# Designing a nanobody against an HPt domain protein

The target is an HPt domain-containing protein from Eubacteriales: MVDEKRLEAAGIDYKIAMERFGDNEEIFEKFLYRFADNTHFTDGKKAYEQKDYDGVLKAIHALKGFSGTLAMEEVYQASSAVVDNIRKEEYDKLPQNMEWLEKEYKRVMQIYQDT

The starting binder is a 122-residue nanobody (VHH): QVQLQESGGGLVQAGGSLRLSCAASGNIDGQIFSGWYRQAPGKEREFVAGIMWGDFTIYADSVKGRFTISRDNAKNTVYLQMNSLKPEDTAVYYCAVLEVNAGGGGVPLQYWGQGTQVTVSS

A model of the two together, with the target as the first chain:
């Protein structure tokens, strides 16, 4: 069982997550552990460094969906902002939102560092 | 607002197969999770299978290896192929879609179909 306090500290809204999964903590944890193996942020960051904005859009849109389902509110909001920047061709705002996204993504990923 | 239309339920003999369909309306971009749940009389609703963008799937242990969830993005339709059906699979099956691009407050926007009856006779 995942520690609720650790989840909240990492930016995961446990109450909202339980509402979405019908209080099925086991299924939520299965999706949460599947998230540990996602490559979406890494793929998006690599595309961003190459100025491949279509690649950023594809990867970060997937991250938005995954984070939204798991109630990772800040990752969801930051990935939404990145997606919006690209769709509206607002590339001057993209670096700030990519930095915000990386910060919140790393915060969530700390839940997987405990052995 | 998302409208969900389930179909494909019915009566089937144990060992048989059914395919459930869930056609969704609305903005597919915001429908990041689709799932099947079931509820037998006198029991709590339980998760059966789910699919996320990127084709990540998760199954309840009781159906793993027998049920397959899939998605046709062009039709905005989610399917549940149910093989090797058992009497304990008898339930009302509900399609659910999670839409998470709605505004603040953190209130979930989960939409449910009206359900389709699956009855597995021994």
């Amino acid at each position: 069982m995942v520690d609720e306090k650790r989840l909240e500290a990492a930016g995961i809204d446990y109450k909202i997550a339980m509402e979405r999964f019908g209080d099925n903590e086991e299924i939520f944890e299965k999706f949460l552990y599947r998230f540990a193996d996602n490559t979406h942020f890494t793929d998006g960051k690599k595309a961003y460094e190459q100025k491949d904005y279509d690649g950023v859009l594809k990867a970060i849109h997937a991250l938005k969906g995954f984070s939204g389902t798991l109630a990772m509110e800040e990752v969801y909001q930051a990935s939404s902002a990145v997606v919006d920047n690209i769709r509206k061709e607002e590339y001057d705002k993209l670096p700030q939102n990519m930095e915000w996204l990386e910060k919140e993504y790393k915060r969530v990923m700390q839940i997987y560092q405990d052995t | 607002q998302v409208q969900l239309q389930e179909s494909g339920g019915g009566l089937v003999q144990a060992g048989g197969s059914l395919r459930l369909s869930c056609a969704a309306s609305g903005n597919i971009d915001g429908q990041i999770f689709s799932g099947w749940y079931r509820q037998a009389p006198g029991k709590e609703r339980e998760f059966v299978a789910g699919i996320m963008w990127g084709d990540f799937t998760i199954y309840a242990d009781s159906v793993k290896g027998r049920f397959t969830i899939s998605r046709d993005n062009a039709k905005n339709t989610v399917y549940l192929q149910m093989n090797s059906l058992k009497p304990e699979d008898t339930a009302v099956y509900y399609c659910a879609v999670l839409e998470v691009n709605a505004g603040g407050g953190g209130v979930p926007l989960q939409y449910w179909g009206q359900g389709t009856q699956v009855t597995v006779s021994s």

Residues are numbered sequentially along each chain, not by an antibody numbering scheme. The site is mostly helical. It offers a hydrophobic patch around the target's I27, F31 and F66, next to the small G65, G68 and T69, with R20, K30, R34, H61, K64 and Y76 among the surrounding side chains.

At the start, the binder's F33, F47, M52 and I58 cover this patch. CDR3 lies against target R20 and Y76, while D29 of CDR1 forms a salt bridge with target R87.

All structures and outcomes here are computed predictions, not measurements. Each trial mutates the working design, meaning the best so far, and is compared with it.

## Trial 1: V100M

V100M, in CDR3, appears inconsequential for predicted binding. Valine rests against target Y76. Methionine keeps that contact, reaches target G68 and adds a backbone hydrogen bond to Y76, but the binder's T57 loses its backbone bond to target R34. Gains and losses may cancel, and the working design is unchanged.

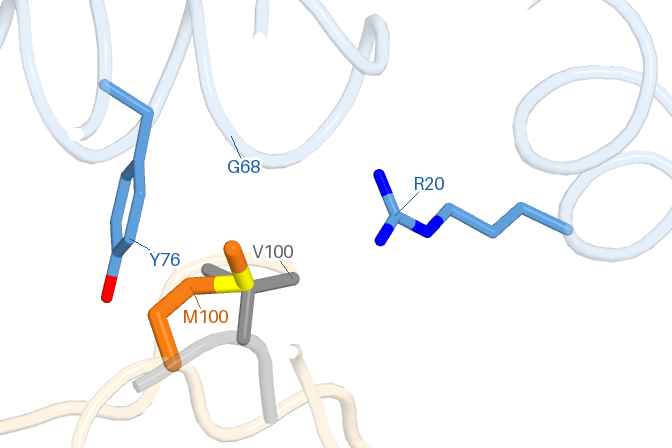
V100M near target R20, G68 and Y76, with the old side chain gray, the new one orange and target residues blue. Each close-up shows one of several predicted models, with close polar atoms joined by dashes; the discussion ignores those that don't recur across predictions.

## Trial 2: F33S and V100D

The binder with F33S and V100D is predicted to be a far stronger hit than the working design. In CDR1, serine trades phenylalanine's packing on target F31 and T69 for a hydrogen bond to T69. Aspartate 100 replaces hydrophobic contact with a salt bridge to target K64 and a hydrogen bond to target Y76.

The pose shifts, and framework residue Y37 engages target R20. Pairing an acid with the lysine is a plausible source of the gain, but neither mutation is tested alone. Both are carried forward.

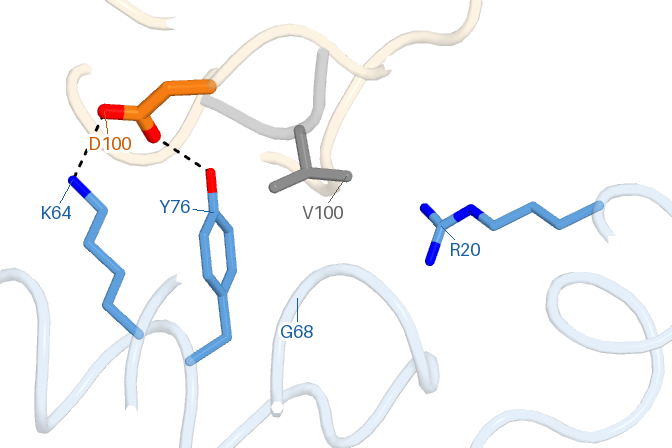
V100D with target R20, K64, G68 and Y76.

## Trial 3: M52N

Our calculations indicate that M52N disfavors complex formation. This CDR2 methionine nestles among target F31, F66 and T69, whereas asparagine only grazes F66. The binder's S33 also loses its hydrogen bond. A short polar side chain probably leaves the hydrophobic patch poorly covered, and M52 stays.

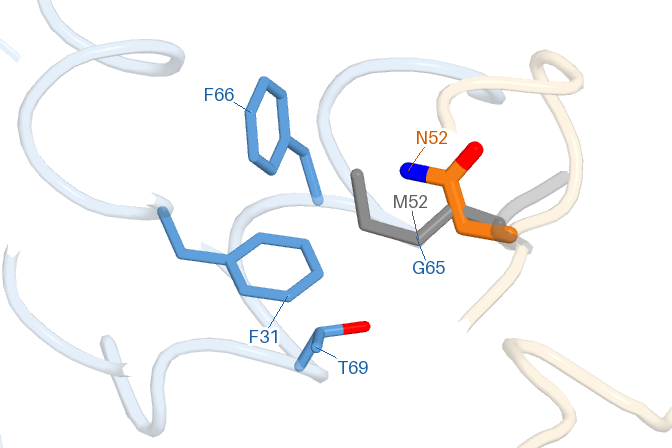
M52N with target F31, G65, F66 and T69.

## Trial 4: P108V

Predicted affinity decreases following P108V, in CDR3. Proline lies against target G68 and Y76, and its backbone hydrogen-bonds to target R20. Valine touches R20 and Y76 but loses that bond and the G68 contact. The binder's N101 also loses its backbone bond to Y76, suggesting that proline's rigid ring organizes the loop. We keep P108.

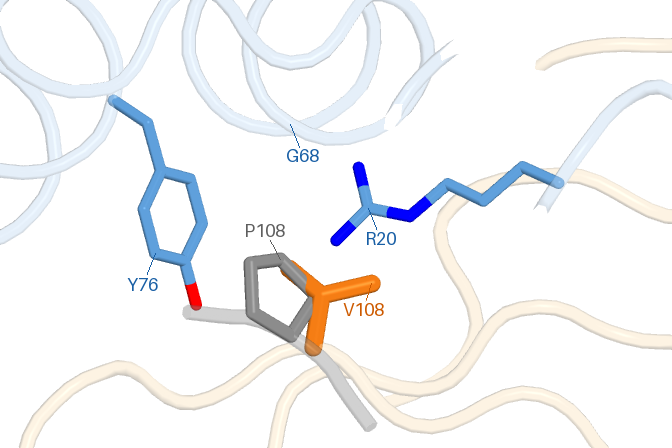
P108V with target R20, G68 and Y76.

## Trial 5: G106V

Modelled binding is impaired under G106V. This CDR3 glycine makes a backbone hydrogen bond to target Q77. Valine bonds to target E73 instead and contacts I16, A71 and E73. The pose shifts, however, and the salt bridge from binder D100 to target K64 breaks. The added side chain seems to cost more elsewhere than it gains locally, so G106 stays.

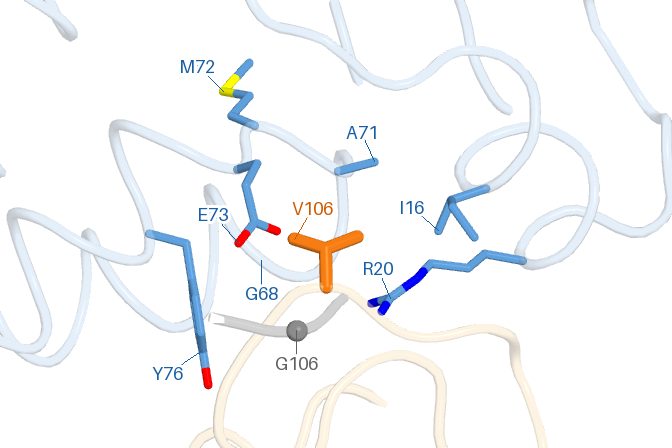
G106V near target I16, A71 and E73, with the old binder laid onto the new pose.

## Trial 6: S33T, A102V and P108G

On this prediction, S33T, A102V and P108G together would make binding far weaker. Threonine 33 keeps the hydrogen bond to target T69 and adds packing there. In CDR3, residue 102 only skims the target as either alanine or valine. Glycine 108 retains the backbone bond to target R20 but no longer covers G68 and Y76.

Losing proline is a reasonable suspect after trial 4, though the three effects cannot be separated. None is kept.

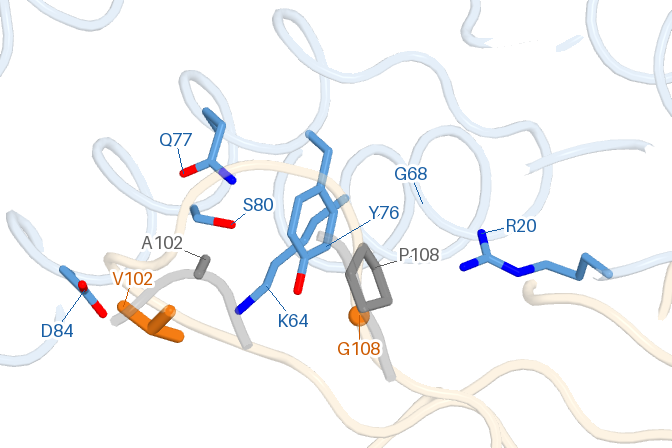
P108G and A102V near target R20, K64, G68 and Y76.

## Trial 7: I32M and D100E

The pair I32M and D100E appears highly detrimental to predicted binding. Isoleucine 32, in CDR1, has no stable contact in the working design, while methionine reaches target G65 and Y76. Glutamate 100 preserves the salt bridge to target K64 but loses the hydrogen bond to Y76.

Aspartate's shorter length may be what lets it hold both partners, but the methionine could also be responsible. Both mutations are dropped.

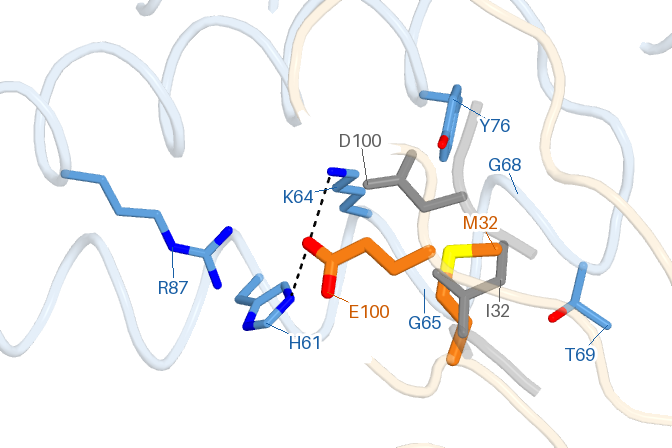
D100E and I32M near target K64, G65 and Y76.

## Trial 8: S33F, I58A and Q110L

The binder with S33F, I58A and Q110L is computed to be a stronger hit. The restored phenylalanine gives up serine's hydrogen bond and sits against target F21, F31 and T69. In CDR2, isoleucine 58 touches target K30, F31 and R34, while the smaller alanine touches I27 and F31. In CDR3, leucine 110 loses glutamine's contact with target R20 and finds no lasting replacement.

Aromatic packing on the hydrophobic patch may explain the gain, though no mutation is isolated. Serine 33 is evidently dispensable in this combination. All three are carried forward.

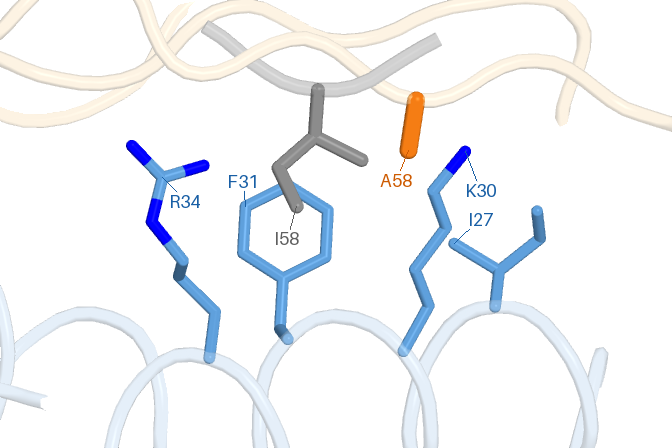
I58A with target I27, K30, F31 and R34.

## Trial 9: F56R and V107F

Our calculations indicate that F56R with V107F disfavors the complex. In CDR2, phenylalanine 56 lies along target K30, F31 and R34. Arginine instead hydrogen-bonds to target H40 and touches F66. In CDR3, phenylalanine 107 extends valine's contact with target E73 to I16 and A71.

Meanwhile, binder F33 loses target F31 and binder P108 loses target G68. These losses may outweigh the new contacts, and neither mutation is kept.

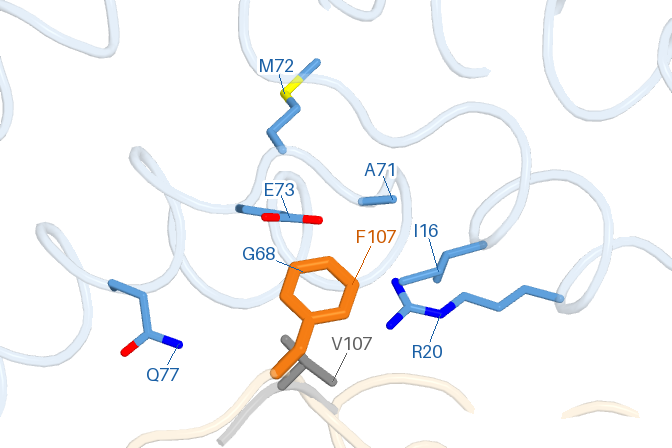
V107F near target I16, A71 and E73.

## Trial 10: M52S, L98S and G106I

Predicted affinity falls sharply following M52S, L98S and G106I. Serine 52 hardly reaches the patch that methionine covers. In CDR3, serine 98 exchanges leucine's packing on target R20 and T69 for a hydrogen bond to R20. Isoleucine 106 touches target E73 but loses the backbone bond to Q77, and binder P108 loses its packing on target G68 and Y76.

The result agrees with trials 3 and 5 but leaves the role of L98S unresolved. The working design stands.

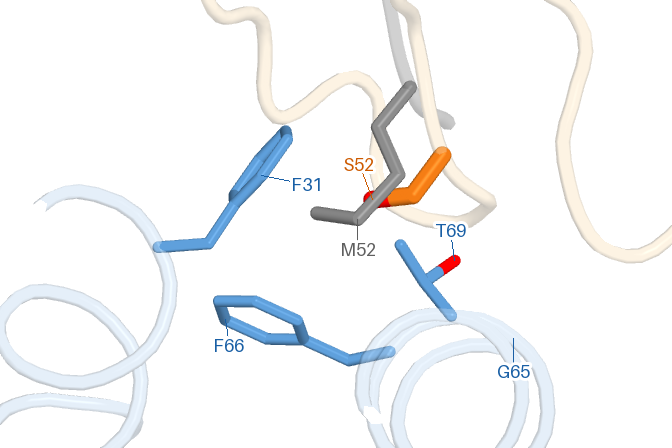
M52S with target F31, G65, F66 and T69.

## Trial 11: W53E

Modelled binding is preserved under W53E, in CDR2. Tryptophan leans on target H61 and G65, whereas glutamate only brushes H40 and A62. Losing so large a ring with little effect suggests that its contacts contribute little. With no clear gain, W53 stays.

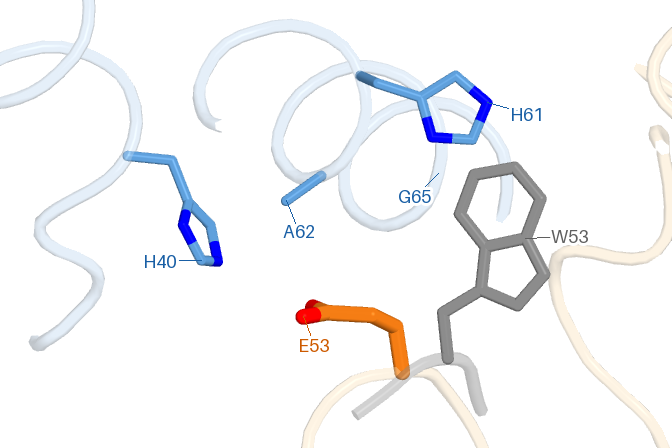
W53E with target H40, H61, A62 and G65.

## Trial 12: G30D

On this prediction, G30D would leave binding about the same. Neither glycine nor aspartate at this CDR1 position makes sustained contact with the target, so the new charge presumably has no partner. It is not adopted.

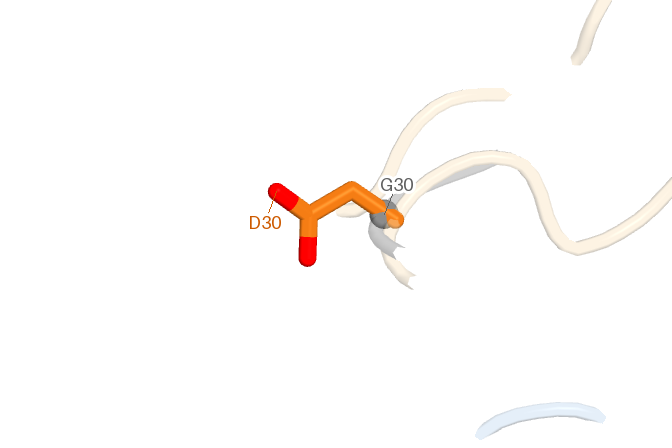
G30D, with no target residue close enough to be drawn.

## Trial 13: Y59K

Y59K, in CDR2, appears to have little effect on predicted binding. Tyrosine and lysine both make only glancing contact with target I27, which probably explains the tolerance for such different chemistry. Y59 stays.

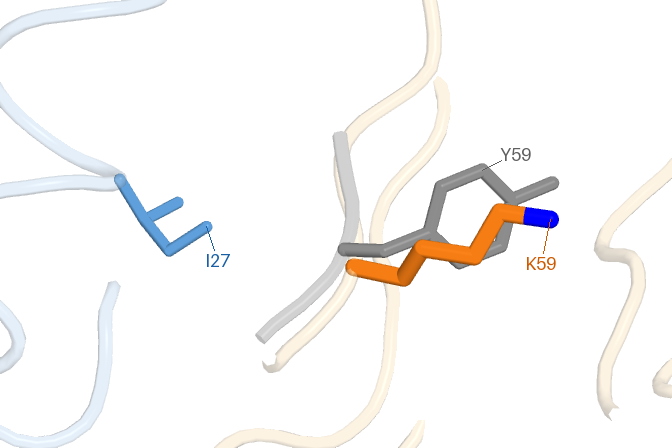
Y59K beside target I27.

## Trial 14: F56Y

The binder with F56Y is predicted to be a hit comparable to the working design. Tyrosine contacts target F66 in place of phenylalanine's K30, F31 and R34. Either ring seems to find adequate packing here, and F56 is retained.

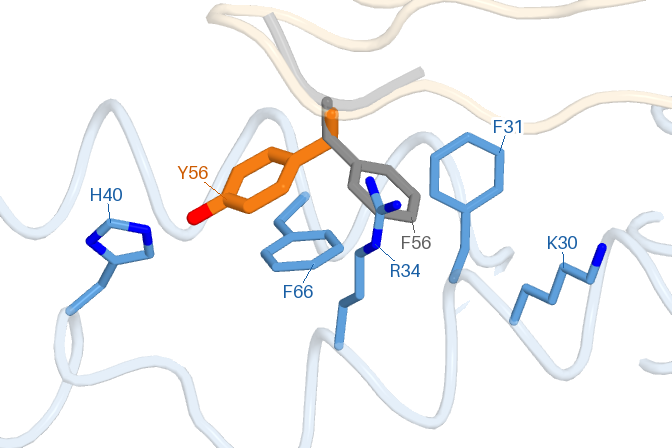
F56Y with target K30, F31, R34, H40 and F66.

## Trial 15: M52W, W53T and T57D

Our calculations indicate that M52W, W53T and T57D, all in CDR2, strongly disfavor complex formation. Tryptophan 52 still touches target F31 and T69 and adds a hydrogen bond to T69, but loses F66. Threonine 53 keeps target H61 and loses G65. Residue 57 remains marginal, near target K30 before and R34 after.

Binder F33 loses target F31 and T69, and framework F47 loses target F21. The bulky tryptophan may crowd these neighbors, although its effect is not isolated. All three are discarded.

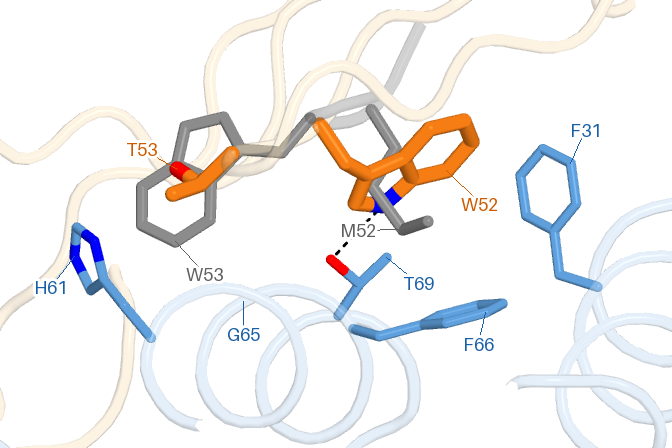
M52W and W53T near target F31, H61, G65, F66 and T69.

## Trial 16: P108I

Computed affinity decreases following P108I. Isoleucine keeps proline's contacts with target G68 and Y76 and packs against R20 too. Yet the backbone bond to R20 disappears, as does binder N101's bond to target Y76, just as with valine. This supports the inference that proline supplies loop geometry as well as hydrophobic surface. P108 stays.

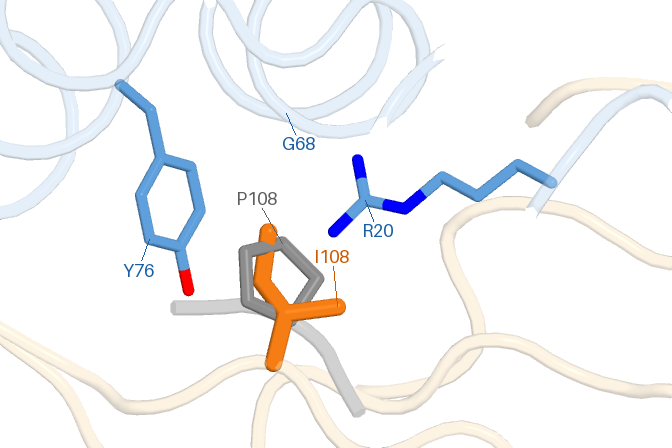
P108I with target R20, G68 and Y76.

## Trial 17: I32F

Predicted binding is greatly improved under I32F. In the working design, isoleucine now touches target G65 and G68. Phenylalanine spans target K64, G65 and Y76. Binder D29 also gains a hydrogen bond and packing with target H61, and binder A102 gains a backbone bond to target Q77.

A flat ring can lie close over glycine while meeting lysine's aliphatic stem and the tyrosine ring. Methionine reached G65 and Y76 in trial 7, alongside D100E, so ring shape and the K64 contact may be what matters. I32F is carried forward.

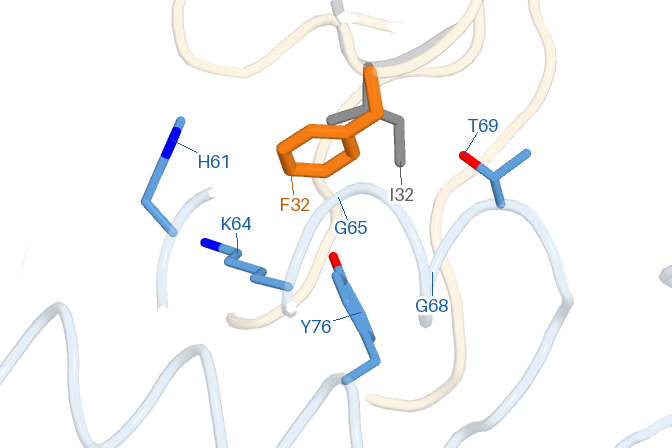
I32F near target K64, G65, G68 and Y76.

## The final design

The best design overall comes from trial 17: QVQLQESGGGLVQAGGSLRLSCAASGNIDGQFFSGWYRQAPGKEREFVAGIMWGDFTAYADSVKGRFTISRDNAKNTVYLQMNSLKPEDTAVYYCAVLEDNAGGGGVPLLYWGQGTQVTVSS

It differs from the start by I32F, I58A, V100D and Q110L. Its interface is modelled with confidence, and it is predicted to bind far better than the starting nanobody.

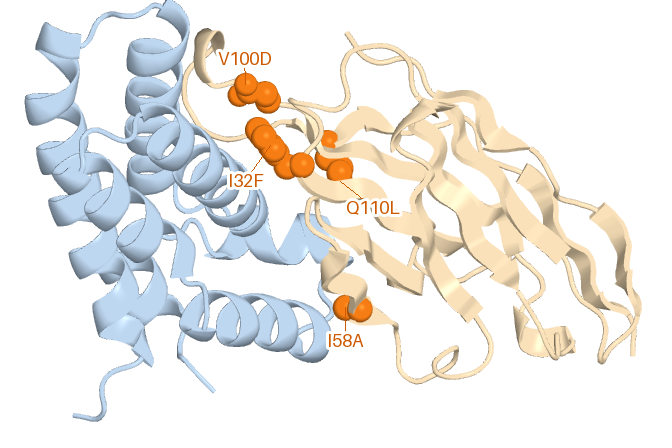
The final complex, with the target pale blue, the binder pale orange and the side chains that differ from the start as orange spheres.

## What this target wants from a binder

The predictions favor close hydrophobic coverage of target F21, I27, F31, F66 and T69. Binder M52 is central, supported by F33, F47, F56 and A58. Position 56 accepts either phenylalanine or tyrosine. Short polar residues at 52 are disfavored, and tryptophan fares poorly in the combination tried.

Around target K64 and Y76, the predictions favor phenylalanine at binder position 32, the clearest single gain. They also favor designs with aspartate at 100, which engages both target residues. In CDR3, G106 and P108 appear to maintain backbone hydrogen bonds to target R20, Y76 and Q77, so branched hydrophobic replacements are best avoided even when they add contacts.

The single changes tried at binder positions 30, 53 and 59 make little predicted difference. Throughout, the predictions favor new contacts that leave the existing packing and hydrogen bonds intact.